The surface our binder covers is mostly loop, with a little helix and strand. It offers a pair of neighbouring glutamates, an aromatic ring and a number of polar side chains, and it belongs to an outer membrane protein with a beta-barrel domain from Larkinella.

Here is the target, possibly just one domain of that protein: MIQLNCIMRRGIVVGVFFLLTSASTLFAQQRWSAGPRIGVNVSSLYGKSSYYNAKAGLVAGAFVSYSAINHFGISADVLYSQRGGKYNNPGDRSSHVQHLNYLEIPVVARYYLTLSGNFRPNLFIGPSLGVLLNSKRTDAINQGQSYPDSKTNEEFEPLDLGATGGFQANFKVKNKQRFLIDARYNLGLTNVRVNSSPWLGNSTFSFTLGYSFGIGRRY

And here is our starting binder, a nanobody: QVQLVESGGGLVQTGGSLRLSCAASGRTFGISSMGWFRQAPGKEREFVSSIFWLTGTTFYANSVKGRFTISRDNAKNTVYLQMNSLKAEDTAVYYCAARLIGIGRSKDESGYVYWGQGTQVTVSS

The two are predicted to dock like this:
Amino acid sequence: MIQLNCIMRRGIVVGVFFLLTSASTLFAQQRWSAGPRIGVNVSSLYGKSSYYNAKAGLVAGAFVSYSAINHFGISADVLYSQRGGKYNNPGDRSSHVQHLNYLEIPVVARYYLTLSGNFRPNLFIGPSLGVLLNSKRTDAINQGQSYPDSKTNEEFEPLDLGATGGFQANFKVKNKQRFLIDARYNLGLTNVRVNSSPWLGNSTFSFTLGYSFGIGRRY
Amino acid sequence: QVQLVESGGGLVQTGGSLRLSCAASGRTFGISSMGWFRQAPGKEREFVSSIFWLTGTTFYANSVKGRFTISRDNAKNTVYLQMNSLKAEDTAVYYCAARLIGIGRSKDESGYVYWGQGTQVTVSS
């Protein structure tokens, strides 16, 4: 009885020590980074019988990224993203520019083509959430007559669920600092129009430049 | 100025259908949306449906969703309200109204500046 309790207590102590030391090494292997990004959008609205063409816009924000010791990572962004499209229907002699400005939150998995080094190109894919901040219609013409600019927030859903995928060129600049060139496509998967109106979705190509600051232990 | 002329009201049995029309004339270039409101005897006027003039985006009161359909003919400056599966509760004077760009919201009566004279819809059981 006494020797069994002593052996069990030694086994428990050794087991706890091993678990504690193992957890410490796992935290030491973590690598995080964060930074800003800025760039341009080329956006449109797609759907059945859509008359929308490409519109230029601004995108800017911040990201956080986790890079494991293997090929994989995960990142999330919070972006101000100017989207929308240029409408032109020759049949009605109508045209306008639809502006849709979102707070976009993509969360993507990354596959790094290299394990380490000065150049870490990667592919990524994941879901995105867009929260409509404001919308407006400008340069409106209908049947040859000009219309004033108007707010259009009533006409559009507050949320846009979509998918993002793309490619990033990732260059070492200094210790724990990297320069990022990012090309991505966001496809909206939900109707942006309210009340079961004819389906219309976001389609956005983005080209961004970013700067990454490493956080925690380096690999 | 904008003038609105309603037509198509009348008497119909429960479960029947009726189509209202609203023709707009005059200077229509400042209109952001057009809508239908109704007022039953002894009640306040209530929103029924609206449509944005340039895009055709539609809105409906919850009491009429799935039964009423609003549409527009851009060339004729006319708005239609197709009313199906009519109920006794739908009995009211139906008004067409136009809202100017920059004023109010499409569901709010306060933004609607131009009003028609109204057309009576009566649903008998």

Every structure and outcome we discuss is a model's prediction, with no experiment behind it. Numbering runs sequentially along each chain, without an antibody scheme.

At the outset, the nanobody's CDR1 and CDR2 meet target Y147, while CDR2 and CDR3 gather around target E154 and E155. Substitutions are always in the binder, and each mutant is compared with the reference, our best design so far.

## Position 101

If the binder undergoes I101F, its complex with the target is predicted to form less readily. In CDR3, I101 rests against target P148 and S150. With phenylalanine, the model cannot place the binder reliably, so we can only guess that the ring is too bulky. We keep isoleucine.

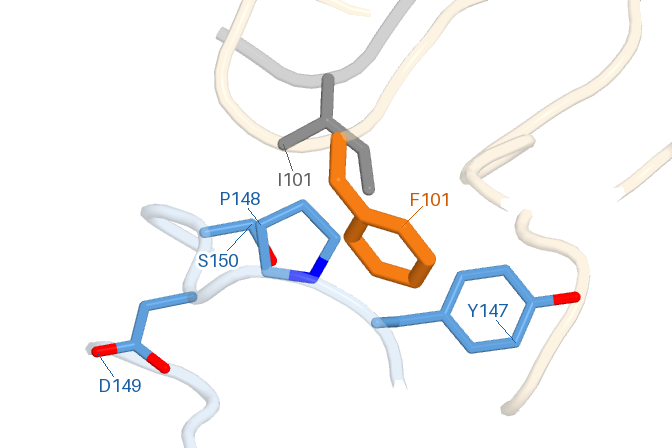
I101F beside target Y147, P148, D149 and S150, with the old side chain gray, the new one orange and target residues blue. Dashes in these pictures mark polar contacts in a single prediction; the text counts only contacts that most of the models share.

## Positions 52 and 59

The model says F52V+F59Y weakens the interface. Both phenylalanines belong to CDR2: F52 lies against target E154 and E155, and F59 against target E154 and V194. The mutant has no dependable pose, and this pair alone cannot tell us which substitution is responsible. The reference stands.

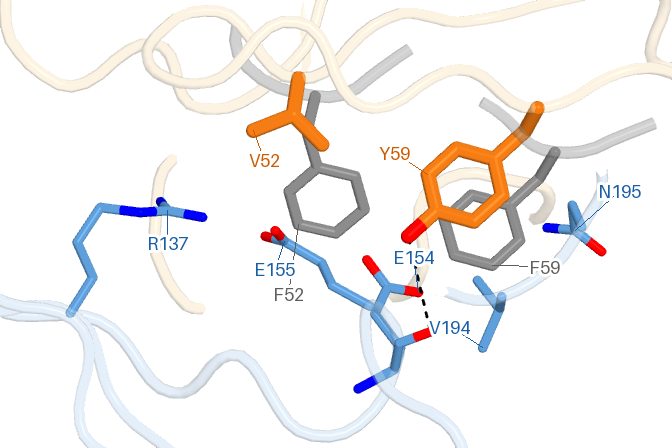
F52V+F59Y with target E154, E155 and V194.

## Position 52

It would seem that F52V alone leaves predicted affinity higher. Valine keeps touching target E155 but lets go of E154, as does binder R105, while binder F59 now reaches E155. Perhaps the neighbouring ring settles into the vacated space. This also points to F59Y as the liability in the previous pair. We carry F52V forward.

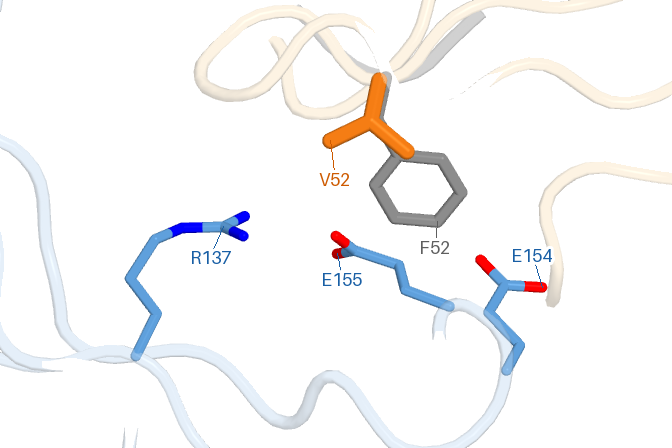
F52V with target R137, E154 and E155.

## Position 29

With F29T applied, computed binding is enhanced. In the current reference, this CDR1 phenylalanine touches only target Q145. Threonine reaches both Q145 and Y147, and binder W53 gains a hydrogen bond to Y147, although F59 loses touch with target E155. The smaller residue may let this target loop nestle closer. F29T joins the reference.

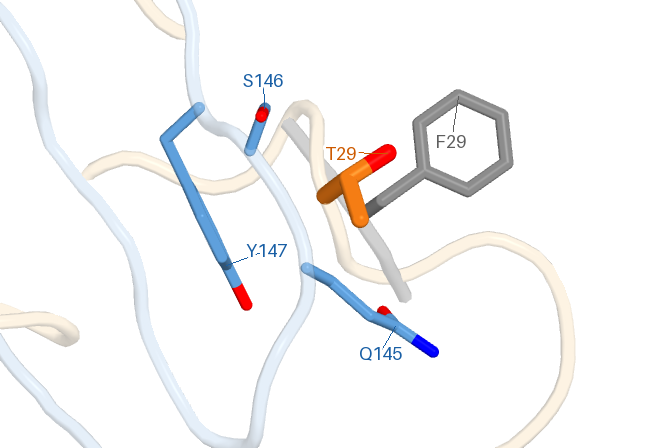
F29T with target Q145, S146 and Y147.

## Position 54

If we make L54Y, the complex is expected to form much less readily. L54, in CDR2, is tucked among target R137, N142 and Y147. Tyrosine leaves the binder's placement uncertain, plausibly because a long, rigid ring cannot fit where leucine does. Leucine stays.

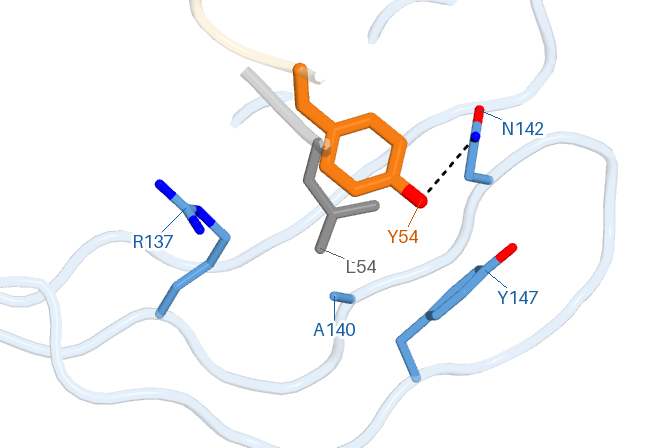
L54Y with target R137, A140, N142 and Y147.

## Position 52 again

The model says V52Y leaves the interface about as strong as before. Tyrosine keeps valine's contact with target E155 and also leans on E154 and hydrogen-bonds to it. However, binder R99 loses its salt bridge to that same glutamate, so gain and loss may cancel. We stay with valine.

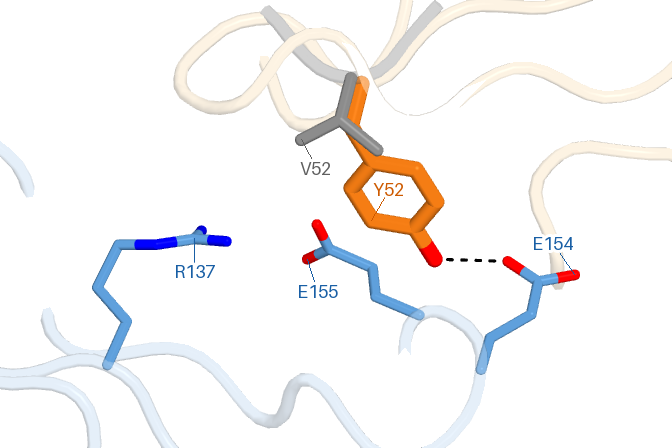
V52Y with target R137, E154 and E155.

## Positions 29 and 59

T29S+F59K would seem to leave predicted affinity far lower. Serine lacks the methyl group that threonine brings to target Q145 and Y147, and lysine replaces the ring against target E154 and V194. A positive charge near a glutamate sounds attractive, yet no trustworthy pose emerges. We cannot divide the blame, and neither substitution is kept.

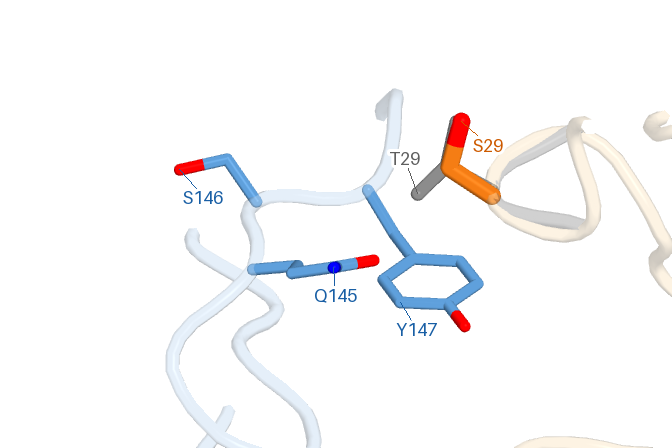
T29S, with the mutant laid onto the reference's pose, beside target Q145, S146 and Y147.

## Positions 58 and 106

With T58V+S106A applied, binding is predicted to improve. In CDR2, V58 retains the backbone hydrogen bond to target N195 and adds another to S197. In CDR3, A106 gives up serine's side-chain bond to target E154 but keeps the backbone one. Elsewhere, binder T28 gains a backbone bond to target Y147, and framework N74 bonds to target D92.

Both positions appear to work through their main chain, so the hydroxyls may be dispensable. We cannot credit either substitution alone, and both go forward.

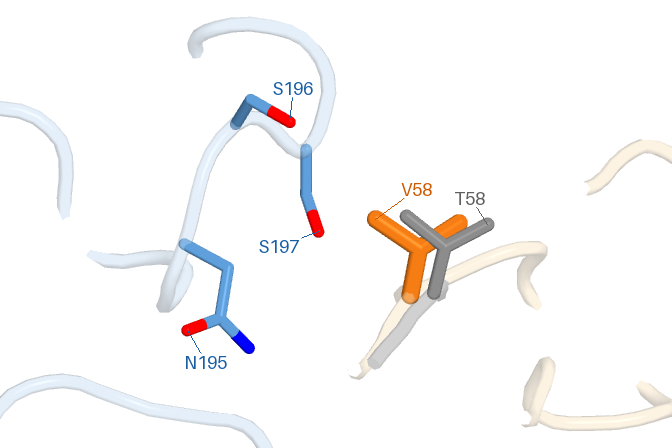
T58V with target N195, S196 and S197.

## Positions 52 and 59 again

If the binder takes V52I+F59L, the modelled complex forms far less readily. I52 still touches target E155, but L59 keeps only E154 and no longer reaches V194. Farther away, binder T28, T29 and W53 all lose interactions with target Y147.

New contacts appear, including a salt bridge from binder R105 to target E154, but evidently do not compensate. The binder may have shifted as a whole, and we discard the pair.

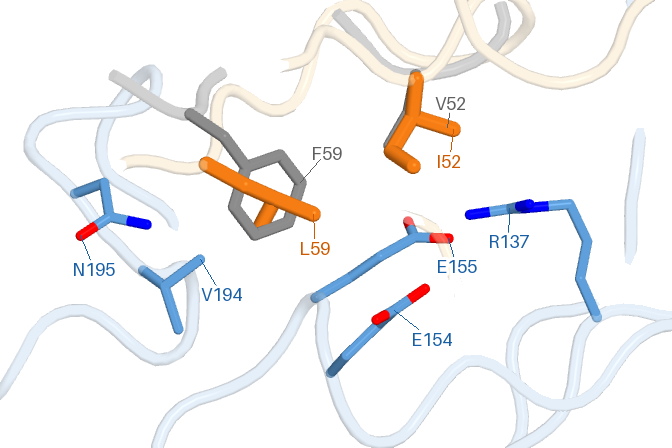
V52I+F59L with target E154, E155 and V194.

## Positions 32 and 55

The model says S32N+T55S strengthens the interface. In CDR1, S32 has no lasting contact, and asparagine only grazes target S150 and E154. In CDR2, S55 preserves threonine's hydrogen bond to target E155 and backbone bond to R193, while leaving R137.

Binder T57 regains a hydrogen bond to E155 that it had at the outset, though binder T28 and N77 lose bonds to target Y147 and Q143, respectively. These trades do not clearly explain the gain or assign it to either substitution. Both enter the reference.

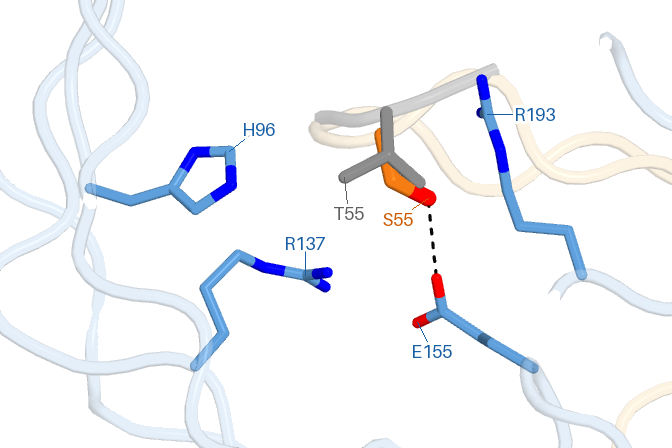
T55S with target H96, R137, E155 and R193.

## Position 106

It would seem that A106K lowers predicted affinity. Lysine lies against target E154 without forming a salt bridge, and alanine's backbone hydrogen bond to that residue disappears. Making room for the long side chain may pull the main chain away. We retain alanine.

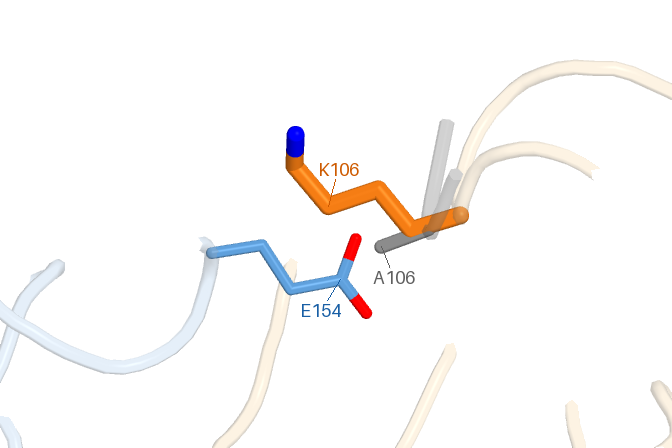
A106K beside target E154.

## Positions 29 and 55

With T29V+S55Y applied, computed binding is greatly reduced. V29 touches target Q145 and Y147 just as threonine does. Y55 keeps the backbone bond to target R193 and spreads across target Y52, H96, R137, F156 and R193, but sacrifices the hydrogen bond to E155.

Meanwhile, binder W53, L54 and N74 lose contacts with target Y147, R137 and N142, respectively. The ring may be prying its neighbours away, though valine could contribute too. The reference is unchanged.

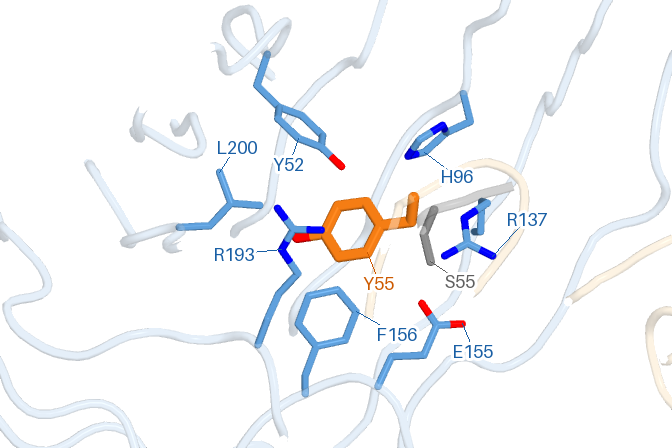
S55Y with target Y52, H96, R137, E155, F156 and R193.

## Positions 29 and 54

If we introduce T29P+L54A, the complex is expected to form much less readily. Proline still meets target Q145 and Y147, whereas alanine keeps only target R137, losing leucine's reach to N142 and Y147. An underfilled space is a reasonable explanation, but proline could also strain CDR1. We keep neither.

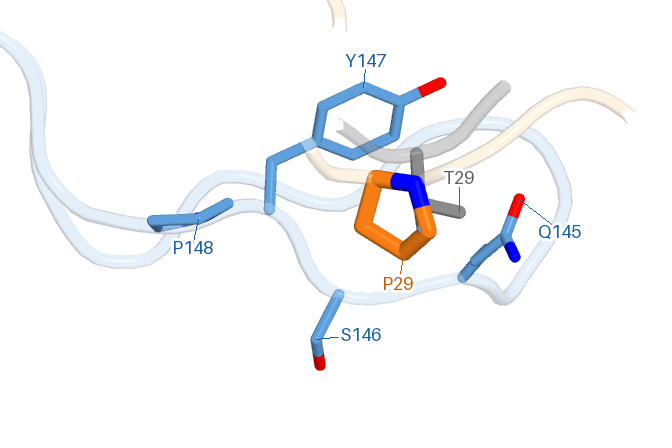
T29P with target Q145, S146, Y147 and P148.

## Positions 31 and 59

The model says I31V+F59A weakens the interface. In CDR1, either residue at 31 merely brushes target Y147. Alanine at 59, however, abandons target E154 and V194 and only skims N195, and binder N74 loses its backbone bond to target Q143. The missing ring is the likelier cause, though not an isolated one. The pair is set aside.

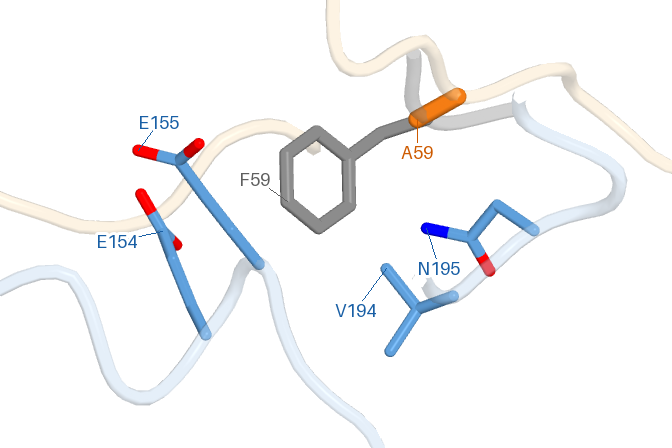
F59A with target E154, E155, V194 and N195.

## Positions 57 and 99

T57L+R99N would seem to leave predicted affinity lower. In CDR2, L57 touches target E155 and V194 but has no hydroxyl to bond with E155. In CDR3, the shorter, neutral N99 loses arginine's salt bridge to target E154. Binder S55 and N74 also lose bonds to target R193 and D92, respectively. Both glutamates are deprived of a polar partner, which probably matters, and we keep the reference.

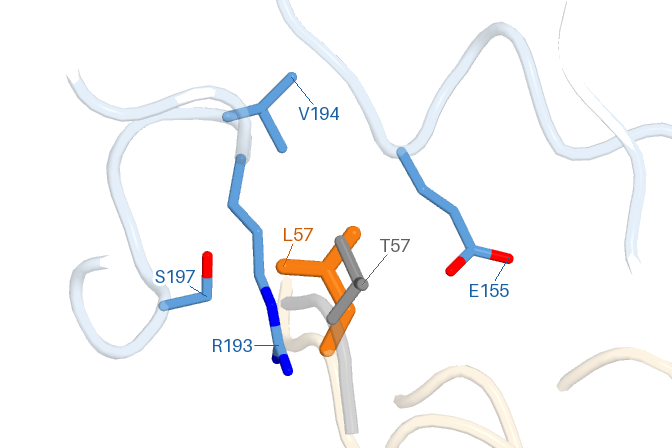
T57L with target E155, R193, V194 and S197.

## Position 52 once more

With V52L applied, binding is predicted to be reduced. Leucine adds contact with target E154 while keeping E155, but binder T57 comes away from E155 entirely, and S55 loses its backbone bond to target R193. Since the larger tyrosine is tolerated in an earlier reference, shape or polarity may matter more than size. Valine remains.

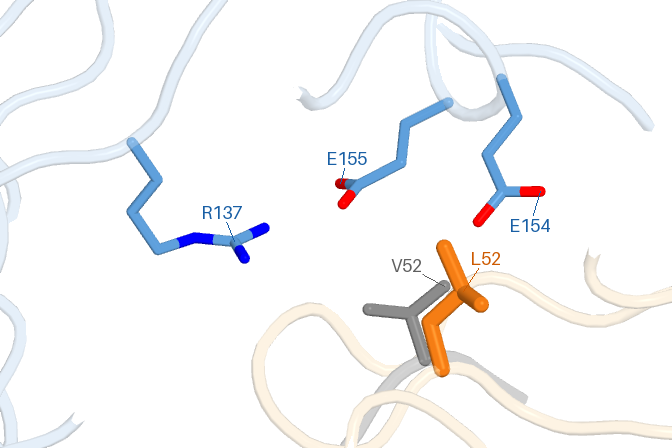
V52L with target R137, E154 and E155.

## The design and its target

Our best design carries F29T+S32N+F52V+T55S+T58V+S106A. It is predicted to bind far better than the starting nanobody, and the model is confident of its interface.

Its sequence is: QVQLVESGGGLVQTGGSLRLSCAASGRTTGINSMGWFRQAPGKEREFVSSIVWLSGTVFYANSVKGRFTISRDNAKNTVYLQMNSLKAEDTAVYYCAARLIGIGRAKDESGYVYWGQGTQVTVSS

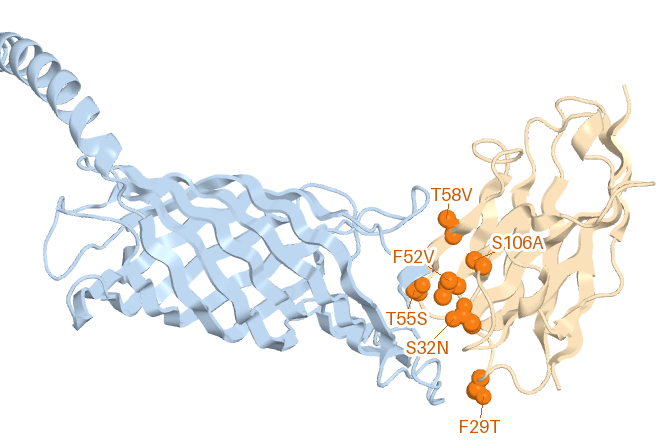
The whole final complex, with the target pale blue, the binder pale orange and side chains that differ from the start as orange spheres.

So what does this target want? Around its E154 and E155, the predictions favor well-placed polar partners: arginine at binder 99 for the salt bridge, small hydroxyl residues at 55 and 57, and alanine at 106, whose backbone does the bonding. Valine suits 52, with tyrosine about equal.

Along the target loop from N142 to S150, they favor threonine at binder 29, tryptophan at 53, leucine at 54 and isoleucine at 101, with framework N74 bonding to target D92, N142 and Q143. Near target V194, N195 and S197, they favor the backbone bonds of binder V58 and phenylalanine at 59. Every mutant replacing that ring fares worse, although each carries a second substitution.

The predictions argue against aromatic rings at binder 54, 101 and probably 55, against leucine at 52, and against adding lysine simply because a glutamate is near. Above all, they discourage buying extra contact at one position at the cost of the hydrogen bonds around it.